The surface this binder covers is a mixed patch of oily and charged side chains, spread over helices and neighbouring loops of a DUF1801 domain-containing protein from Bacteroidota. The binder, a 69-residue miniprotein, meets it with its second and third helices. Every structure and binding effect here is computed, and none is measured.

Target: MKAIDEFYHRQPEPQRAYFLFLREFILGIDPLINESLKYGMPFFSVNGKMFCYLWFHKKYRLPYFGIVEGTLVCDDDFIAEKRARMKILLIESYDDLPLGKIQTTITALLPHYI

Starting binder: MRRRRRRRRRRREILRRMLAILDRAERNPRSGASRRRIRFMRQFARFLFERGSEYAFERFRQFFRRIFQ

Predicted complex (target, then binder):
Amino acid sequence: MKAIDEFYHRQPEPQRAYFLFLREFILGIDPLINESLKYGMPFFSVNGKMFCYLWFHKKYRLPYFGIVEGTLVCDDDFIAEKRARMKILLIESYDDLPLGKIQTTITALLPHYI
Amino acid sequence: MRRRRRRRRRRREILRRMLAILDRAERNPRSGASRRRIRFMRQFARFLFERGSEYAFERFRQFFRRIFQ
Repeated sequence: MKAIDEFYHRQPEPQRAYFLFLREFILGIDPLINESLKYGMPFFSVNGKMFCYLWFHKKYRLPYFGIVEGTLVCDDDFIAEKRARMKILLIESYDDLPLGKIQTTITALLPHYI
Repeated sequence: MRRRRRRRRRRREILRRMLAILDRAERNPRSGASRRRIRFMRQFARFLFERGSEYAFERFRQFFRRIFQ
């Protein structure tokens, strides 16, 4: 089993479901998107450049969708907190994944990396 | 144009069948999928039918099979 697969399967519920489903969703947006485990976190790349990732916010106990180049995102729902460049979208609804927002954001980002 | 319409009709048929499978799984306490995963899968199916590419929808069909097999 590859390290990235083990990362996903090792997560406790409900985080495991969030990560597995968002993983499949992001990979399905474009066939050029690849995944890797970097810094202990699942990252997604195009043309060898990492552009987004998934992680867990310990303080809020919520999963989040992170953007490496946060300055490319105009959506106010993405927050920086103390991050110098990255921005994140907290996944606040237990039963309602923000699929439209994620797809719109990634679609707008991809031309910068292709 | 007729080819795109046929693919859309085919995708709608597939969506209906997947939603029916999800409805049965939700009613069956012995199913292999949790209620959360069923809700996410339903959300995926509907979203990708409306706003997903052919690639996204086909990839989702494979993912669907992994959950329910």

Each trial makes one or more swaps in the template, the best binder so far, and is judged against it.

Problem: Does the binder attach better after Arg51→Leu?

Solution: No, it is predicted to attach far less well. Arg51 hydrogen-bonds through its backbone to the target's Gln103, whereas the variant finds no reliable placement. Leucine has the same backbone, so that contact alone does not explain the loss.

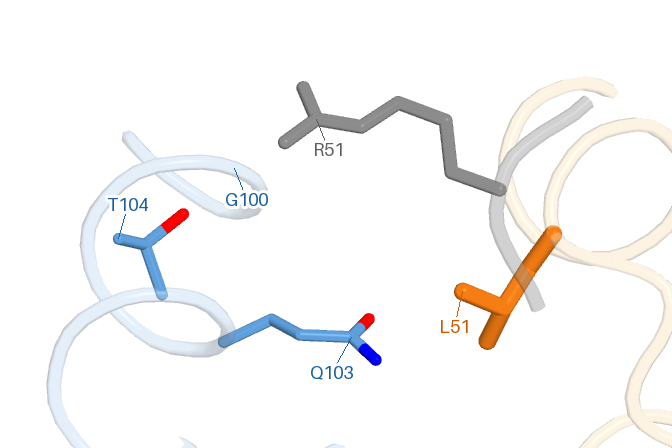
Arg51→Leu near the target's Gly100, Gln103 and Thr104, with the old side chain gray, the new one orange and target residues blue. Dashes in these pictures mark polar contacts in a single prediction; the text goes by what most predictions agree on, which may be fewer bonds.

Problem: Does Phe44→Val/Phe47→Tyr/Leu48→Phe/Arg59→Gln strengthen binding?

Solution: No, predicted binding is much worse, with no clear docking. Phe44, Phe47 and Leu48 all touch the target's Phe25, and Arg59 forms a salt bridge with its Glu24. Reshaping that oily cluster or removing the charge could each hurt, and we cannot separate them.

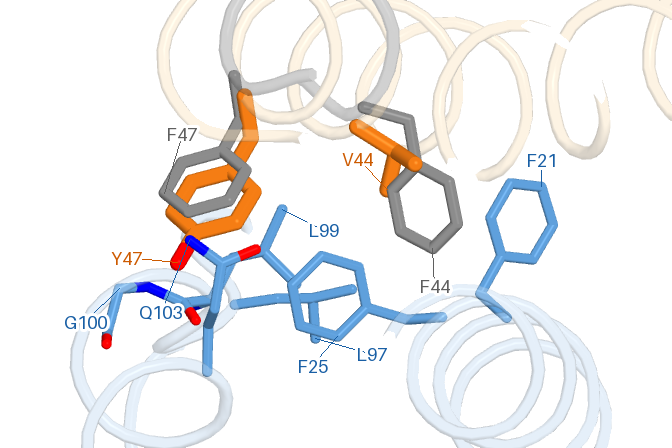
Phe47→Tyr and Phe44→Val laid onto the template's pose, by the target's Phe21, Phe25, Leu99 and Gln103.

Problem: Imagine a binder differing only by Arg36→Phe/Phe47→Gln/Arg51→His/Arg59→Glu. How would its affinity compare?

Solution: Its expected affinity is far lower, and its position is uncertain. Gln47 puts a polar group where a ring lay against the target's Phe25 and Leu99, while Glu59 would face Glu24 with a like charge. Both are plausible culprits, as are the other swaps.

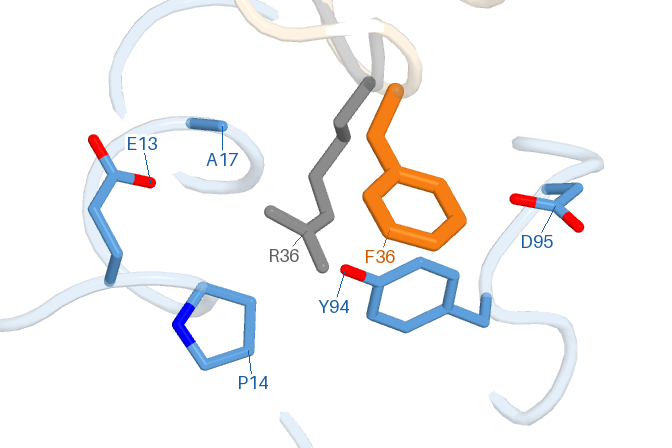
Arg36→Phe laid onto the template's pose, near the target's Pro14, Ala17 and Tyr94.

Problem: A colleague thinks Tyr55→Thr binds more poorly than the template. Is that so?

Solution: Yes, the prediction agrees, by a wide margin. Tyr55 rests on the target's Gly28, Asp30 and Pro31, but with threonine no dependable complex emerges. Glycine and proline offer a surface that a flat ring covers well, and threonine is probably too short.

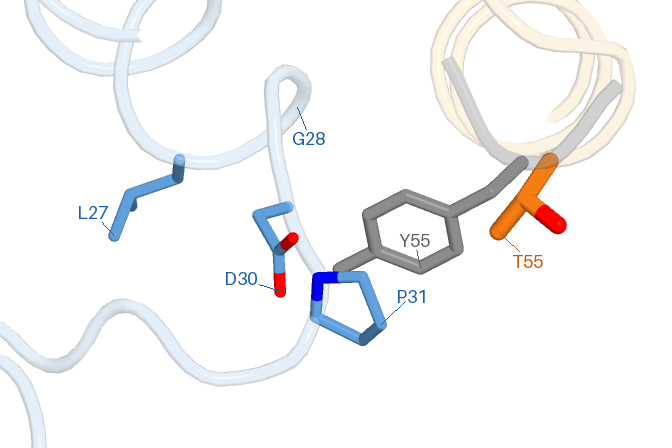
Tyr55→Thr laid onto the template's pose, beside the target's Gly28, Asp30 and Pro31.

Problem: Would Tyr55→Val improve our binder?

Solution: No, it is a large predicted setback, again without a settled pose. Valine is shaped like threonine but wholly nonpolar, so oiliness alone seems unable to replace the ring over the target's Gly28 and Pro31.

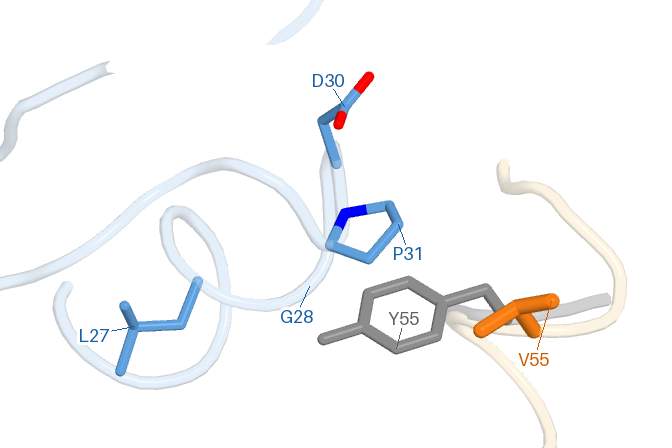
Tyr55→Val laid onto the template's pose, beside the target's Gly28, Asp30 and Pro31.

Problem: After Gln43→Tyr, does the binder hold on better?

Solution: No, it is modelled to hold less well. Gln43 touches the target's Asp96, Leu97 and Leu99 and hydrogen-bonds to the Leu97 backbone. The variant docks differently, with Tyr43 bonding to Glu13 and leaning on Ala17. Glutamine's amide may help anchor the original arrangement.

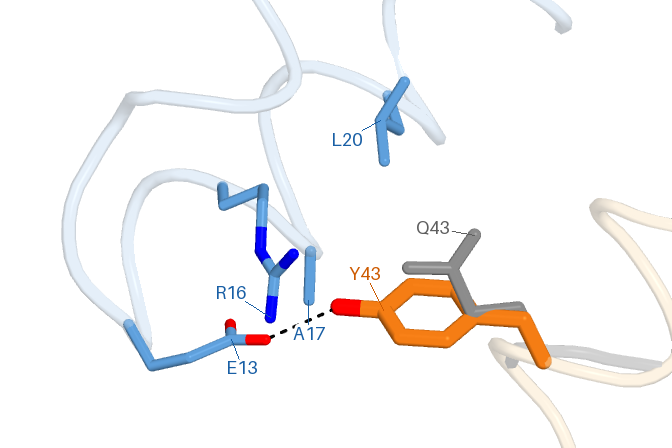
Gln43→Tyr with the old binder laid onto the new pose, near the target's Glu13, Arg16 and Ala17.

Problem: Does Arg37→Leu/Phe44→Gln/Arg51→Lys/Arg59→Ala make binding go up?

Solution: No, computed binding falls steeply, leaving no trustworthy placement. The swaps remove salt bridges from Arg37 to the target's Glu13 and from Arg59 to its Glu24. They also put an amide where Phe44 met Phe21, Phe25 and Leu99. Burying a polar group is usually costly, though no swap is isolated here.

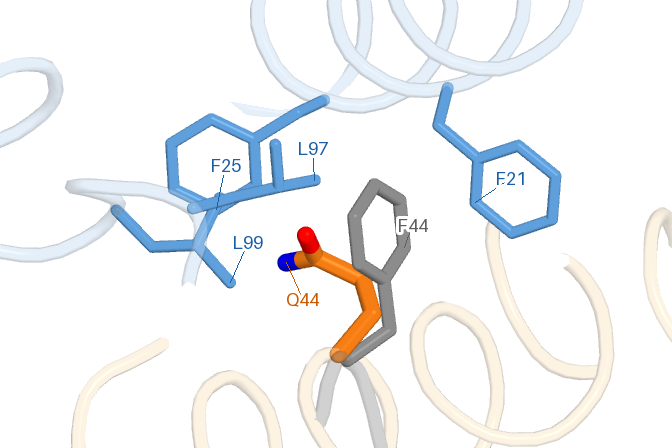
Phe44→Gln laid onto the template's pose, among the target's Phe21, Phe25, Leu97 and Leu99.

Problem: Picture the template with Arg17→Ala/Arg35→Ala/Gln62→Glu/Arg66→Leu. Where does its affinity stand?

Solution: Far lower, by prediction, and the docking is unresolved. Of these residues only Arg66 has a steady partner, the target's Glu24. Losing that salt bridge while adding an acid nearby may matter, but so may effects on the binder's own fold.

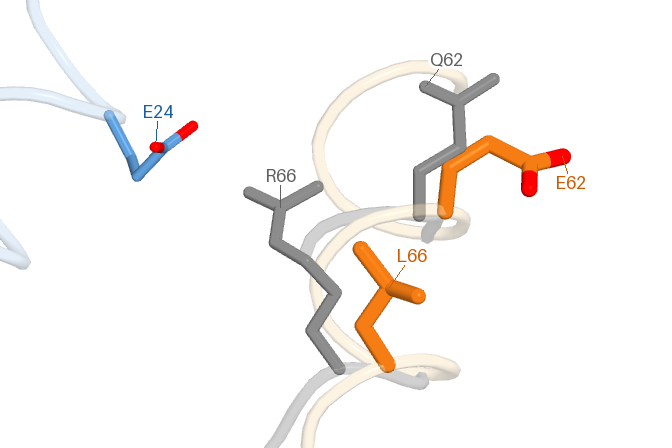
Arg66→Leu and Gln62→Glu laid onto the template's pose, near the target's Glu24.

Problem: Is my colleague justified in thinking that Tyr55→Arg weakens binding?

Solution: Yes, predicted binding is much weaker. Arginine might in principle pair with the target's Asp30, yet no convincing complex forms. A long, flexible, charged chain appears a poor substitute for a ring against Gly28 and Pro31.

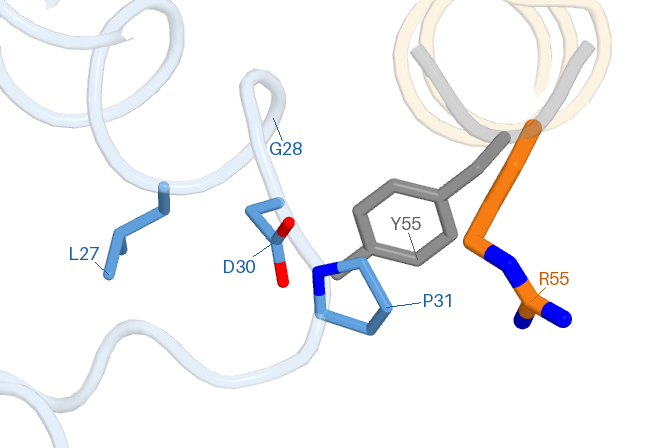
Tyr55→Arg laid onto the template's pose, beside the target's Gly28, Asp30 and Pro31.

Problem: Would we gain by taking Tyr55→Phe?

Solution: Yes, it is a large predicted improvement and becomes the template. Phe55 keeps the contacts with the target's Gly28, Asp30 and Pro31. Elsewhere, Phe40 gains the target's Tyr94 and Asp96, Phe44 reaches Glu24, and Gln43 stops packing against Asp96. Perhaps the ring sits better without a hydroxyl that prefers water, though the local contacts do not explain so large a gain.

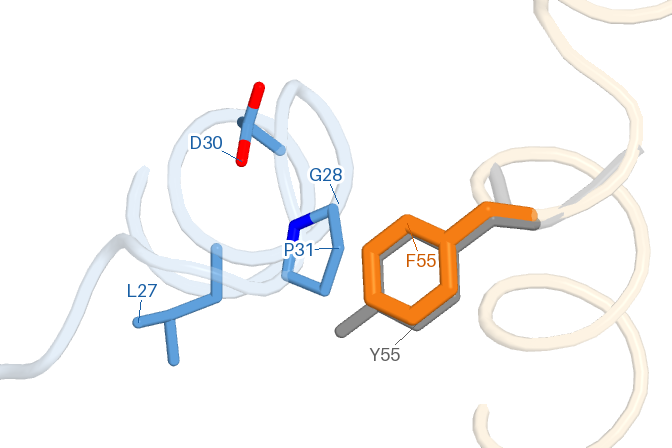
Tyr55→Phe against the target's Leu27, Gly28, Asp30 and Pro31.

Problem: Does the binder attach more firmly with Phe40→Met?

Solution: No, it is predicted to attach about as before, so Phe40 stays. Methionine keeps the target's Ala17, Tyr18, Phe21, Tyr94 and Leu97 but lets go of Asp95 and Asp96. The binder's Arg39 gains a salt bridge to Asp95, while its Arg36 and Gln43 lose hydrogen bonds to that loop. The hollow apparently accepts a ring or a flexible oily chain.

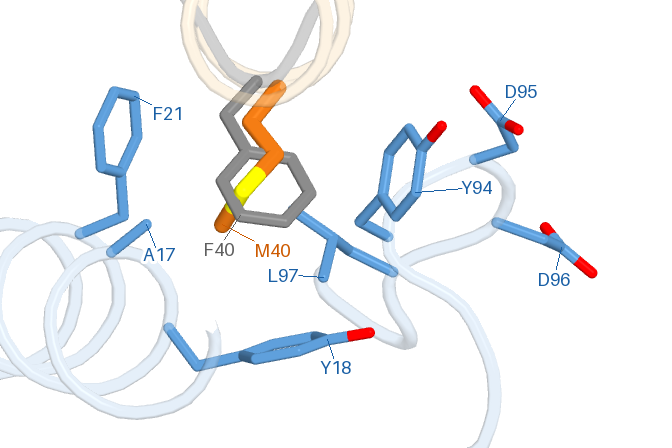
Phe40→Met among the target's Ala17, Tyr18, Phe21, Tyr94 and Leu97.

Problem: Does Ala56→Met improve binding?

Solution: No, modelled binding is far worse. Ala56 just grazes the target's Gly28, whereas Met56 lands on Phe21, Asp95, Asp96 and Leu97 in a different binding arrangement. The original one probably has no room for the longer chain.

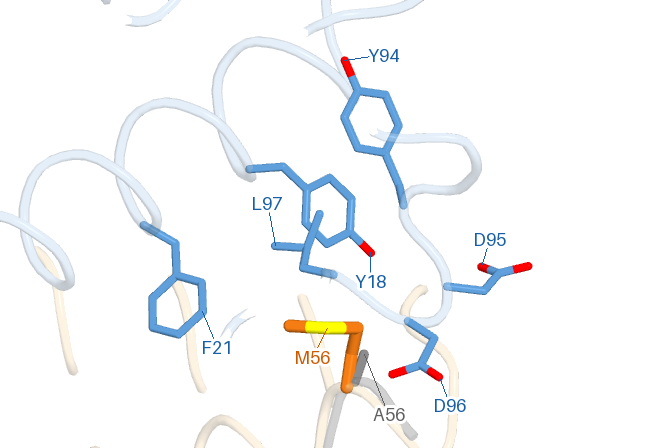
Ala56→Met with the old binder laid onto the new pose, near the target's Phe21, Asp95, Asp96 and Leu97.

Problem: Suppose the only differences are Arg36→Gln/Arg37→Ala/Phe40→Met/Phe63→Ala. How does affinity compare?

Solution: Predicted affinity is higher, and all these swaps enter the template. Gln36 still touches the target's Pro14 and trades a hydrogen bond to the Tyr94 backbone for one to Asp95. Ala37 gives up a salt bridge with Glu13 but escapes the like charge of the target's Arg16. Met40 shifts from Phe21 toward Pro14, and Ala63 still meets Phe21 and Glu24. The binder's Arg39 pairs with Asp95, and its Gln43 rearranges its bonds along that loop. Phe40→Met alone was neutral, so the gain presumably involves the other swaps or the combination.

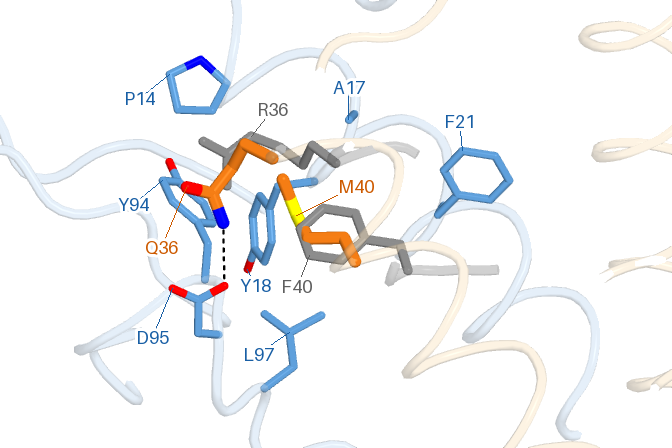
Phe40→Met and Arg36→Gln near the target's Pro14, Tyr18, Tyr94 and Asp95.

Problem: My colleague expects Gln36→Val/Arg39→His/Gln43→Phe/Phe44→Leu to bind more poorly. Do you agree?

Solution: The prediction does, showing a severe drop and no stable placement. Gln36 and Arg39 bond to the target's Asp95, and Gln43 to the backbone of Tyr94 and Leu97. Their replacements are ill suited to that network, while Leu44 offers less surface to Phe21, Leu22 and Phe25. Any of these could contribute.

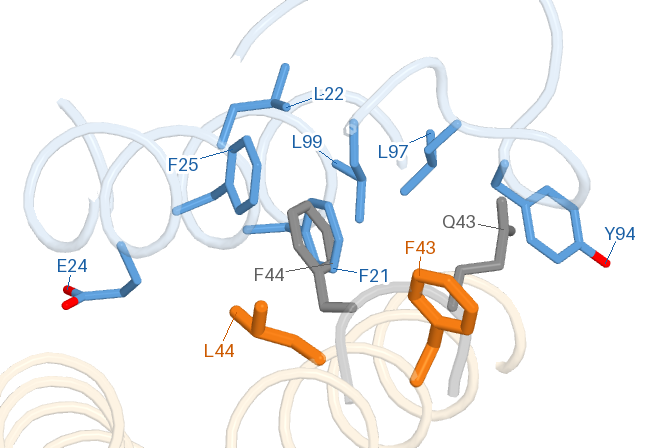
Phe44→Leu and Gln43→Phe near the target's Phe21, Phe25, Tyr94 and Leu97.

Problem: Would Phe47→Ile be a step forward?

Solution: No, it is a major computed setback, with the docking left in doubt. Phe47 spans the target's Phe25, Leu99, Gly100 and Gln103. Isoleucine is oily too, but shorter and branched, so the fit probably depends on phenylalanine's particular shape.

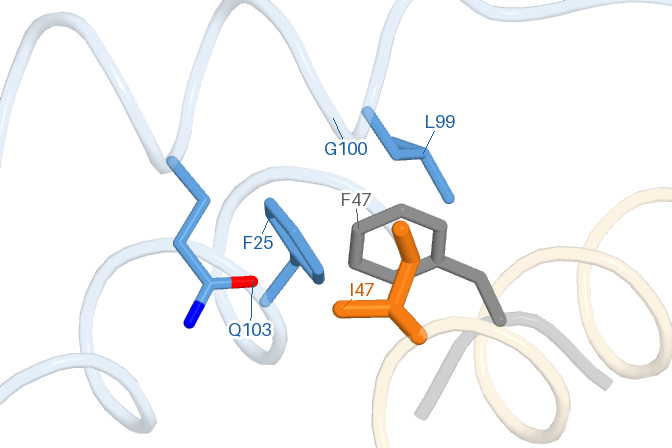
Phe47→Ile beside the target's Phe25, Leu99, Gly100 and Gln103.

Problem: Is attachment any better after Gln36→Ile/Gln43→Ile/Arg51→His/Phe55→Met?

Solution: No, it is expected to be far weaker, and no credible pose appears. Isoleucine side chains cannot make the glutamines' hydrogen bonds to the target's Tyr94, Asp95 and Leu97, and Met55 removes the ring over Gly28 and Pro31. With Arg51 also changed, the cause stays open.

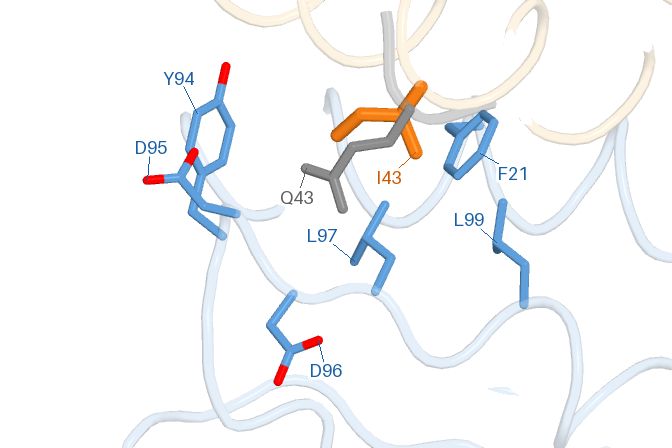
Gln43→Ile near the target's Tyr94, Asp95, Asp96 and Leu97.

The best design therefore carries Arg36→Gln/Arg37→Ala/Phe40→Met/Tyr55→Phe/Phe63→Ala. It is predicted to bind far better than the start, and its modelled interface is well defined.

Final binder: MRRRRRRRRRRREILRRMLAILDRAERNPRSGASRQAIRMMRQFARFLFERGSEFAFERFRQAFRRIFQ

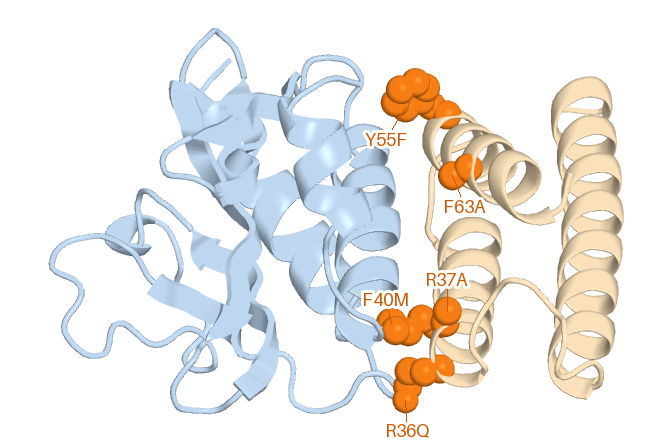
The whole final complex, with the target pale blue, the binder pale orange and side chains that differ from the start as orange spheres.

What does this target want? The predictions favor an oily centre, with the binder's Phe44 and Phe47 over the target's Phe21, Phe25 and Leu99, and phenylalanine or methionine at binder position 40. They favor phenylalanine at 55 against the target's Gly28 and Pro31, with a small neighbour at 56.

Around that centre they favor polar partners: Gln43 for the target's loop backbone, Gln36 and Arg39 for its Asp95, and Arg59 and Arg66 for its Glu24, although only Gln43 among these was changed alone. Arg51 is worth keeping, for reasons the contacts leave unclear, while alanine serves at 37 and 63 in the combination tried. The predictions argue against small or charged residues at 55, extra bulk at 43 or 56, and assuming that any oily side chain can replace the ring at 47.